A minibinder for a GIY-YIG domain-containing protein from Dehalococcoides mccartyi

Target sequence: MEVPACDYYQIKIADSGVKCIAVNGKSAQHFSRPVTLNKLPRLYVVKNVRDIYYVGITTQSITSRLQSGFSAQGEQGYHGYKWKTLDSAELLIWCFPDSTAEQMEAIEGELAYYVRKTTKNWPLFQMEIHFHKATEEERRIARSILDQCLE

Starting binder sequence: DLDDKVDKHKDDIYDAYEEAKKYLDRNPDLKKKVKKGKGISLEEVEKILEKALKDKYPEFLKFLKELKKKDKKFYKELIQIIKNNLISILSR

Structure prediction before any mutation:
């Protein structure tokens, strides 16, 4: 399994939600394919130049996933409230068209672990971290993603 | 080194959730307390892990004791992750 191309979004954050400002260094007002496709496994990272704030996975369009993450939940917005307080962030998205849910969970867990191992902090607004058994390929993918995040 | 030991035992954490769940299924008052989440301390989670894992995962328990001595901050983070995962599994 190869590491897919990353879509680098700049986002603005407000109480009403997340708005796209740019993609890959070019002005853009909307998320676009492939990150808007439904039923497409993806991993995403919320960060700034110095810190990694959050790691997540979804098969929903990124627009739908962010809307859900900003809505009230049973735990009352731990990660939503915390990174909701930012004015802006980078949103990095990798779409994995051929990955299973199990593979995505493994990559997510490994990435969160490597963030802690490398930076000495878990993603700063991460509420829950789940460890899953991972193959060497999934570990390699997670390390490659971390390297891209820390460039 | 300690980082190598963490890497060696990290995958054991997933299997440990299964054993801890089995232990809690046999202990309904404790299971109810864990499901609430707010009323359980990290020390209580440590006791659950010791009792649940002593037979099948003694090397993992030994690793946790070593980690507690050598890197208390990471140990507390790890125990909190285990607590959160147990709450999630029990709530399914």
């Amino acid at each position: 399994m190869e590491v897919p191309a990353c879509d680098y979004y700049q986002i603005k954050i407000a109480d009403s939600g997340v708005k796209c400002i740019a993609v890959n260094g070019k002005s853009a007002q909307h998320f676009s394919r492939p990150v808007t496709l439904n039923k497409l496994p993806r991993l995403y990272v919320v960060k700034n130049v110095r810190d990694i704030y959050y790691v997540g996975i979804t098969t929903q369009s990124i627009t739908s996933r962010l809307q859900s993450g900003f809505s009230a939940q049973g735990e009352q917005g731990y990660h939503g409230y915390k990174w909701k307080t930012l004015d802006s962030a980078e949103l990095l998205i990798w779409c994995f068209p051929d990955s299973t849910a199990e593979q995505m969970e493994a990559i997510e867990g490994e990435l969160a672990y490597y963030v802690r191992k490398t930076t000495k902090n878990w993603p700063l607004f991460q509420m829950e971290i789940h460890f899953h058994k991972a193959t060497e390929e999934e570990r390699r993918i997670a390390r490659s993603i971390l390297d891209q995040c820390l460039e | 080194d300690l980082d190598d030991k963490v890497d060696k035992h990290k995958d054991d954490i997933y299997d440990a959730y299964e054993e801890a769940k089995k232990y809690l299924d046999r202990n309904p008052d404790l299971k109810k307390k864990v499901k609430k989440g707010k009323g359980i301390s990290l020390e209580e989670v440590e006791k659950i892990l010791e009792k649940a894992l002593k037979d099948k995962y003694p090397e993992f328990l030994k690793f946790l004791k070593e980690l507690k001595k050598k890197d208390k901050k990471f140990y507390k983070e790890l125990i909190q992750i285990i607590k959160n995962n147990l709450i999630s599994i029990l709530s399914r």

The site combined a target helix carrying E110, Y113, R116 and K117 with loop residues including W122 and I129 to K133. The binder met it with helices 1 and 5. All structures and outcomes were computed, with each mutation's effect inferred from a predicted interface rather than measured. Each trial mutated the current lead, initially the starting binder, and was compared with it.

1. D7→Y/K10→N/D15→P/S88→N was computed to be strongly unfavorable. No reliable complex was predicted. The helix 1 mutations removed the partners of target K117, E110 and K133, and proline may have distorted the helix, but the causes could not be separated.

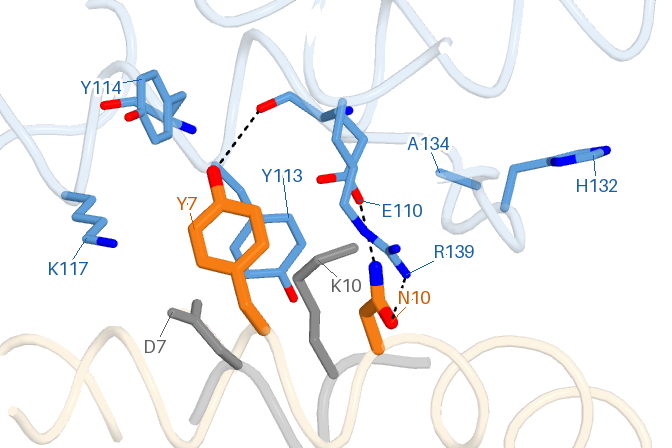
D7→Y and K10→N near target E110, Y113 and K117, with old side chains gray, new ones orange and target residues blue. Here and below, any dashes link polar atoms that lie close in one sampled model; only those that persist from model to model count as bonds in the text.

2. D7→E/D11→G/D12→N left predicted affinity essentially unchanged. E7 kept the salt bridge to target K117 and the packing on Y113, though not the hydrogen bond to that tyrosine. Glycine gave up D11's bridge to target R139. New hydrogen bonds from binder N85 and S88 to the target loop may have compensated. The current lead stayed.

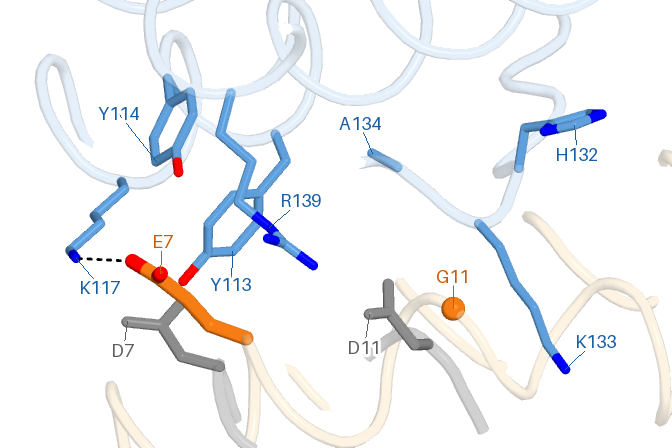
D7→E and D11→G near target Y113, K117 and R139.

3. With D11→V/K73→S/F74→K/N85→R, predicted affinity fell sharply. The binding mode became uncertain. Binder F74 had rested against target R116 and W122, and N85 had hydrogen-bonded to H130. Placing lysine beside the target's arginine plausibly outweighed any relief from removing the like-charged K73.

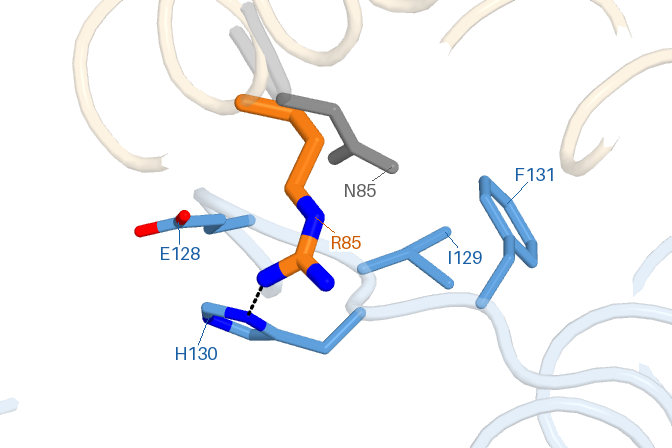
N85→R beside target I129, H130 and F131.

4. K10→R/Y14→H/N27→Y was computed to be about neutral. Arginine reproduced the lysine's salt bridge to target E110 and its packing on Y113 and F131, suggesting that either long, positive side chain fitted. Binder H14 lay against target H132 and K133, while Y27, in a loop, made no lasting contact. None was adopted.

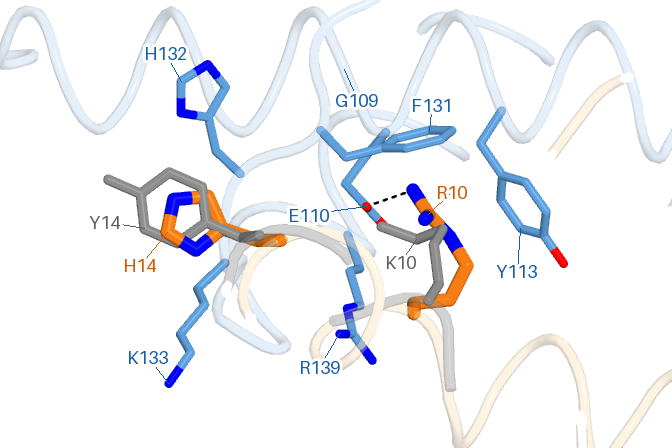
K10→R and Y14→H near target E110, Y113, F131 and H132.

5. V6→I/N85→P brought a large fall in predicted affinity. The variant could not be placed with confidence. Binder V6 had packed on target Y113, and N85 on H130. Proline, which cannot donate a hydrogen bond and disrupts helices, was the likelier cause, although it was not tested alone.

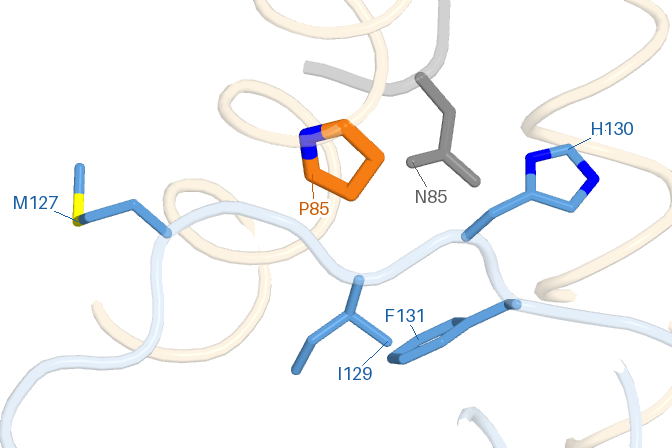
N85→P near target M127, I129 and H130.

6. E77→L alone was computed to be highly unfavorable, leaving no dependable complex. In helix 5, the glutamate had formed a salt bridge with target R116 while hydrogen-bonding to and packing against W122. Leucine offered similar bulk without the carboxylate, so the polar interactions appeared to be what mattered.

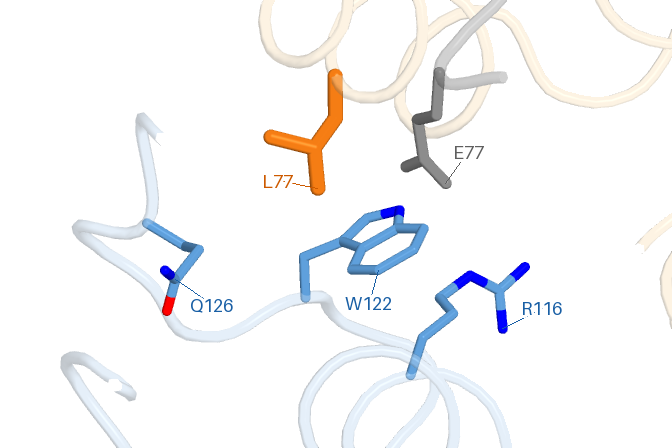
E77→L beside target R116 and W122.

7. Predicted affinity dropped steeply with D7→P/D11→S/E77→K. No clear binding mode remained. Lysine set a positive charge where the binder had paired with target R116, and the other mutations removed the acids facing target K117 and R139. Proline may also have strained helix 1.

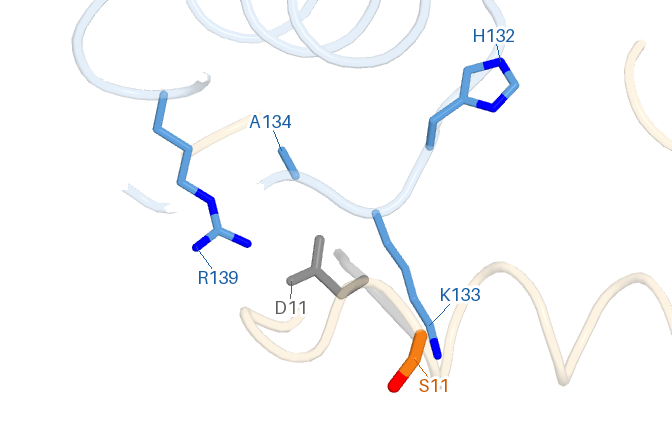
D11→S, laid onto the current lead's pose, near target H132, K133 and R139.

8. D11→I/I13→M/E77→Y was computed to be very unfavorable. Its placement on the target was unreliable. Binder I13 had packed on target F131, and D11 had paired with R139. Tyrosine might in principle stack on target W122, but it could not supply a negative charge for R116, a probable contributor to the loss.

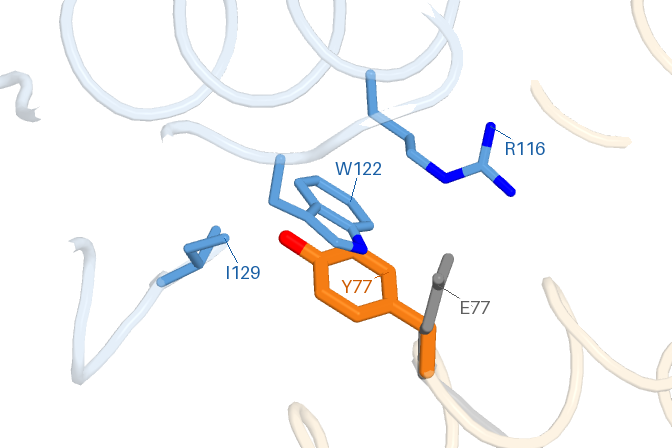
E77→Y, laid onto the current lead's pose, near target R116, W122 and I129.

9. For K10→E/E77→I, predicted affinity fell far below that of the current lead. No trustworthy complex emerged. Both helices lost a charged anchor: position 10 now presented an acid to target E110, presumably repelling it, and isoleucine could not pair with target R116.

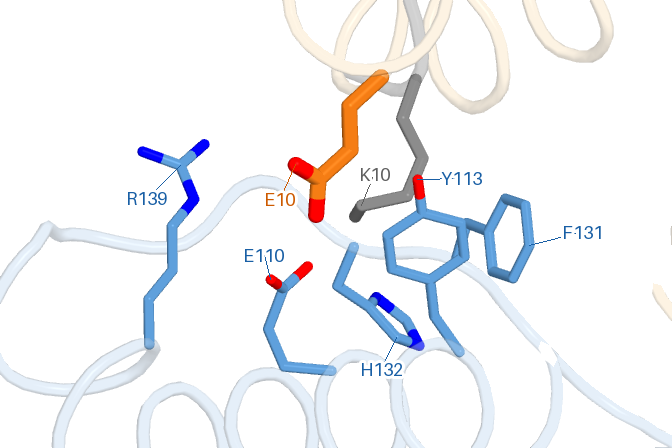
K10→E, laid onto the current lead's pose, near target E110, Y113 and F131.

10. V6→W/K10→E/D15→E/E77→F was computed to be unfavorable. The binding mode was again uncertain. As in trial 9, target E110 and R116 lost their oppositely charged partners. The fall was smaller here, perhaps because the new aromatic rings offered some packing, but no reliable contacts were available to confirm this.

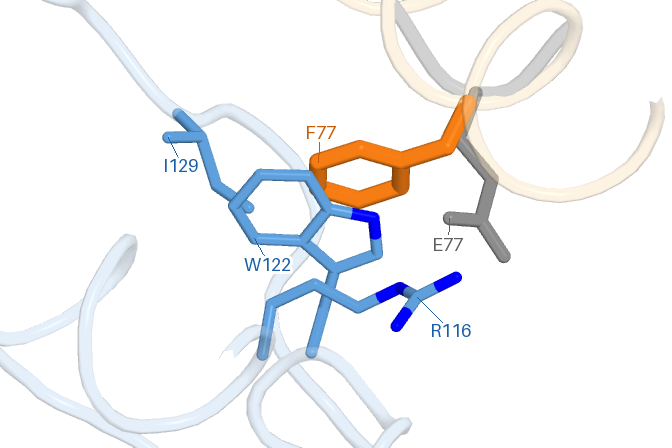
E77→F, laid onto the current lead's pose, near target R116, W122 and I129.

11. With K5→L/D7→E/D11→G/Y57→Q, predicted affinity rose. E7 retained the aspartate's interactions with target Y113 and K117, including the hydrogen bond, while G11 surrendered the bridge to R139. In helix 5, N84 and N85 gained hydrogen bonds to the backbone of target M127 and I129, although N85 lost its hold on H130 and L78 its packing on F131. Neither L5 nor Q57 steadily touched the target, and D7→E/D11→G had appeared in the neutral trial 2, so the contacts did not identify the source of the gain. This variant became the current lead.

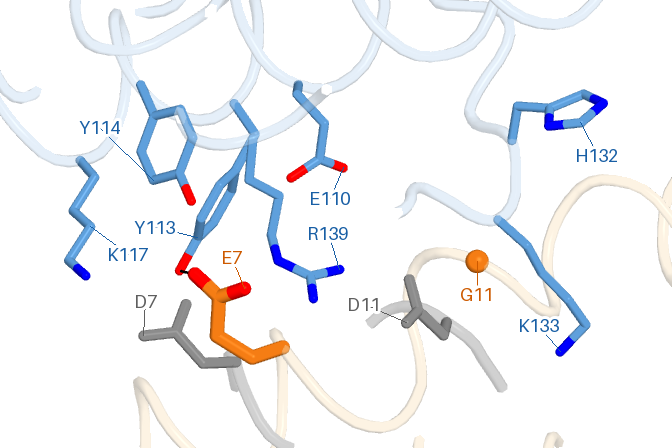
D7→E and D11→G near target Y113, K117, H132 and K133.

12. K10→I/E77→T was computed to be severely unfavorable. The complex was no longer predicted with confidence. These shorter, uncharged side chains could not replace the salt bridges to target E110 and R116, and their beta-branching may also have suited the helices poorly.

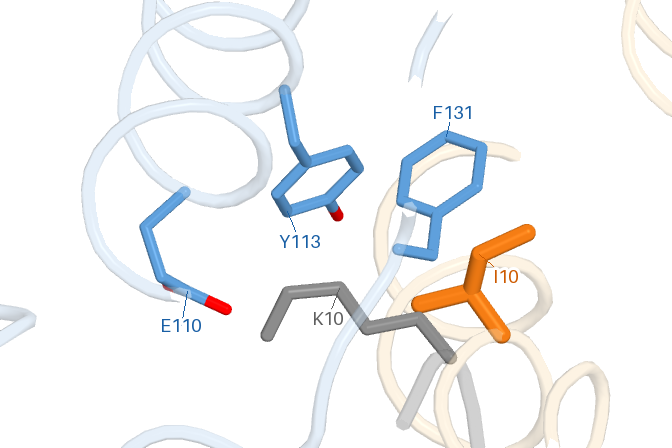
K10→I beside target E110, Y113 and F131.

13. Y14→K raised predicted affinity. The tyrosine in helix 1 had only grazed target F131, whereas lysine reached E105 and formed a salt bridge. Binder E7 lost its hydrogen bond to target Y113, but the new charge pair apparently outweighed that. As the only mutation, K14 could take the credit, and it was carried forward.

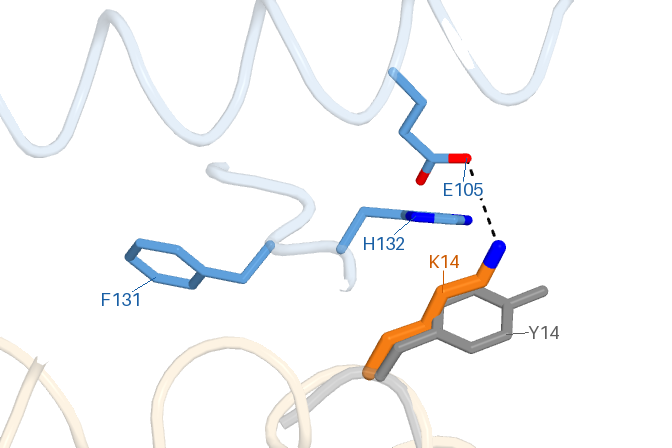
Y14→K near target E105, F131 and H132.

14. Predicted affinity fell with D3→Q/K36→M/N84→A. Q3 still packed against target K117, though without a negative charge, and position 36 lay outside the interface. Alanine lost N84's packing on target M127 and its hydrogen bond to that residue's backbone. This was the most evident cost, and the restored bond from binder E7 to target Y113 did not appear to offset it.

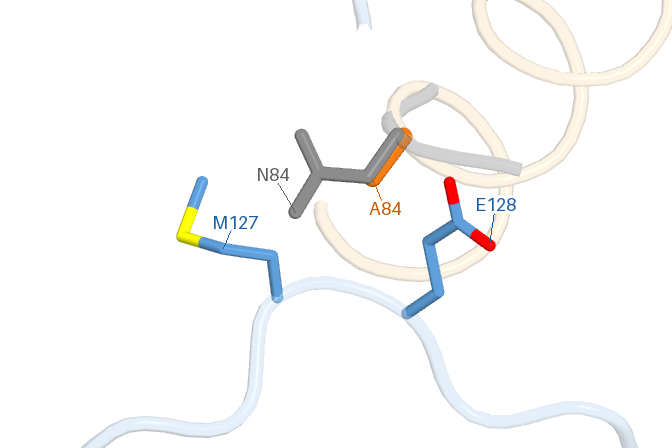
N84→A beside target M127 and E128.

15. Y17→D/S91→N was computed to be favorable. D17 gave up the tyrosine's hydrogen bond to target H130. At the end of helix 5, where serine had only brushed target G77, N91 packed on target Q76 and hydrogen-bonded to its backbone. Binder G11 and K14 also formed backbone-to-backbone hydrogen bonds with target K133 and F131, and K10 regained its packing on F131. Removing the bulky tyrosine may have let helix 1 settle closer, but either mutation could have contributed. Both were kept.

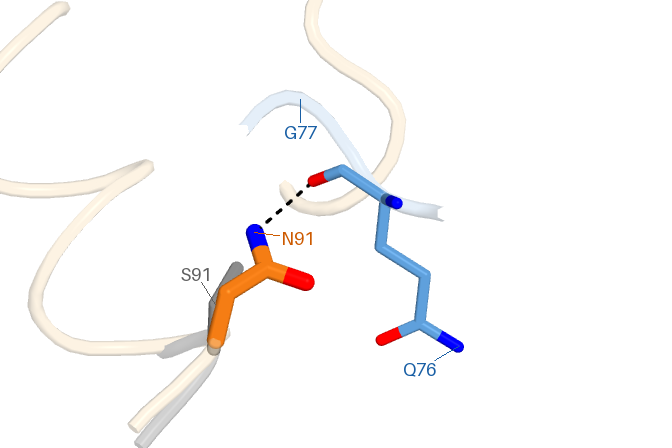
S91→N beside target Q76 and G77.

16. Predicted affinity rose with D3→E/I13→M/L78→I. Where aspartate had merely lain against target K117, the longer E3 formed a salt bridge. M13 preserved the packing on target F131, and I78 packed on W122, where leucine had only skimmed F131. Binder E7 again hydrogen-bonded to target Y113. Better reach and a closer hydrophobic fit probably both helped, and all the mutations entered the current lead.

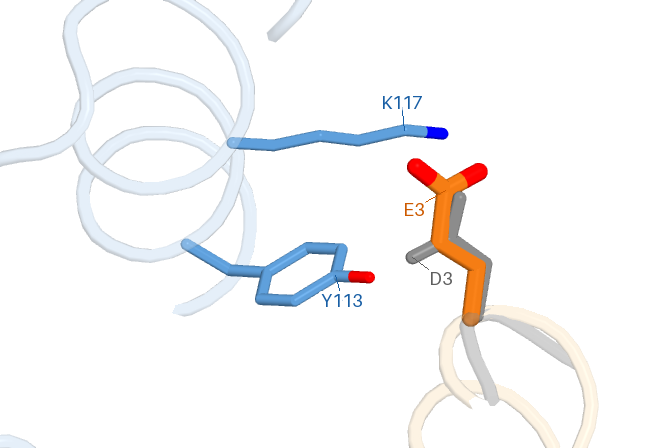
D3→E near target Y113 and K117.

17. E77→N was computed to be strongly unfavorable. Asparagine still packed on target W122, but lost the hydrogen bond to it and the salt bridge to R116. The bridge between binder E3 and target K117 also disappeared. A shorter, neutral polar group evidently could not stand in for glutamate, and the mutation was discarded.

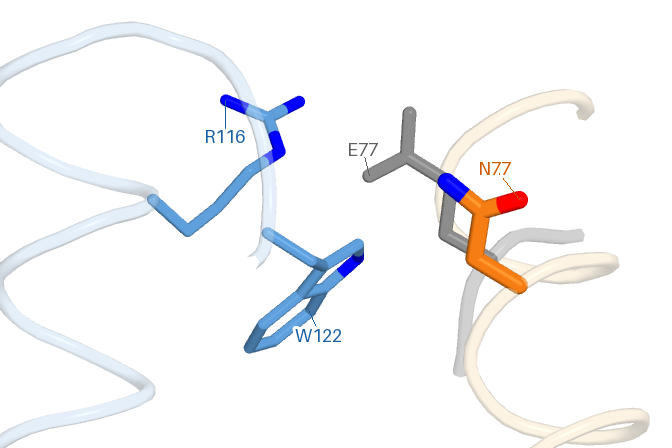
E77→N beside target R116 and W122.

The best design was that of trial 16, which accumulated the mutations of trials 11, 13, 15 and 16. Its interface was confidently modelled, and its predicted affinity was far above that of the starting binder.

Final binder sequence: DLEDLVEKHKGDMKDADEEAKKYLDRNPDLKKKVKKGKGISLEEVEKILEKALKDKQPEFLKFLKELKKKDKKFYKEIIQIIKNNLISILNR

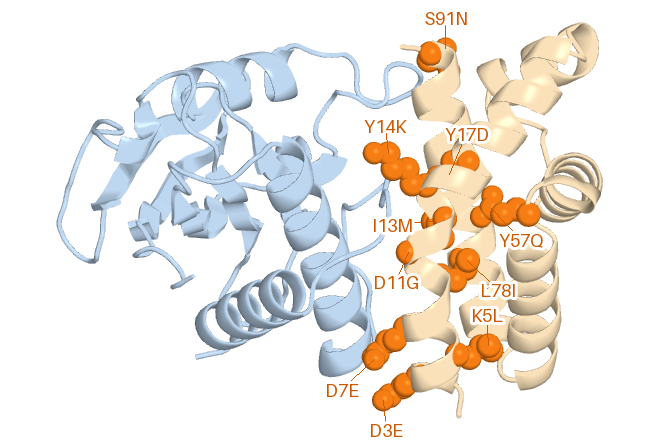
The final complex, with the target pale blue, the binder pale orange and side chains that differ from the start as orange spheres.

The predictions favored a binder that matched the target's charges around its aromatic residues. The clearest preference was for glutamate at binder position 77, facing target R116 and W122: every variant that replaced it lost predicted affinity. Helix 1 did best with lysine at 14 for target E105, lysine or arginine at 10 for E110, and acids at 3 and 7 for K117.

Nonpolar binder residues covered the rings, with V6 against target Y113, M13 against F131, and F74, I78 and I81 against W122. The target loop from M127 to K133 offered its backbone to the side chains of binder N84 and N85 and to the main chain at G11 and K14, while the starting salt bridge to R139 appeared dispensable. On the evidence of combined mutations, the predictions argued against proline in either contact helix, an acidic or uncharged residue at 10, lysine at 74 and alanine at 84.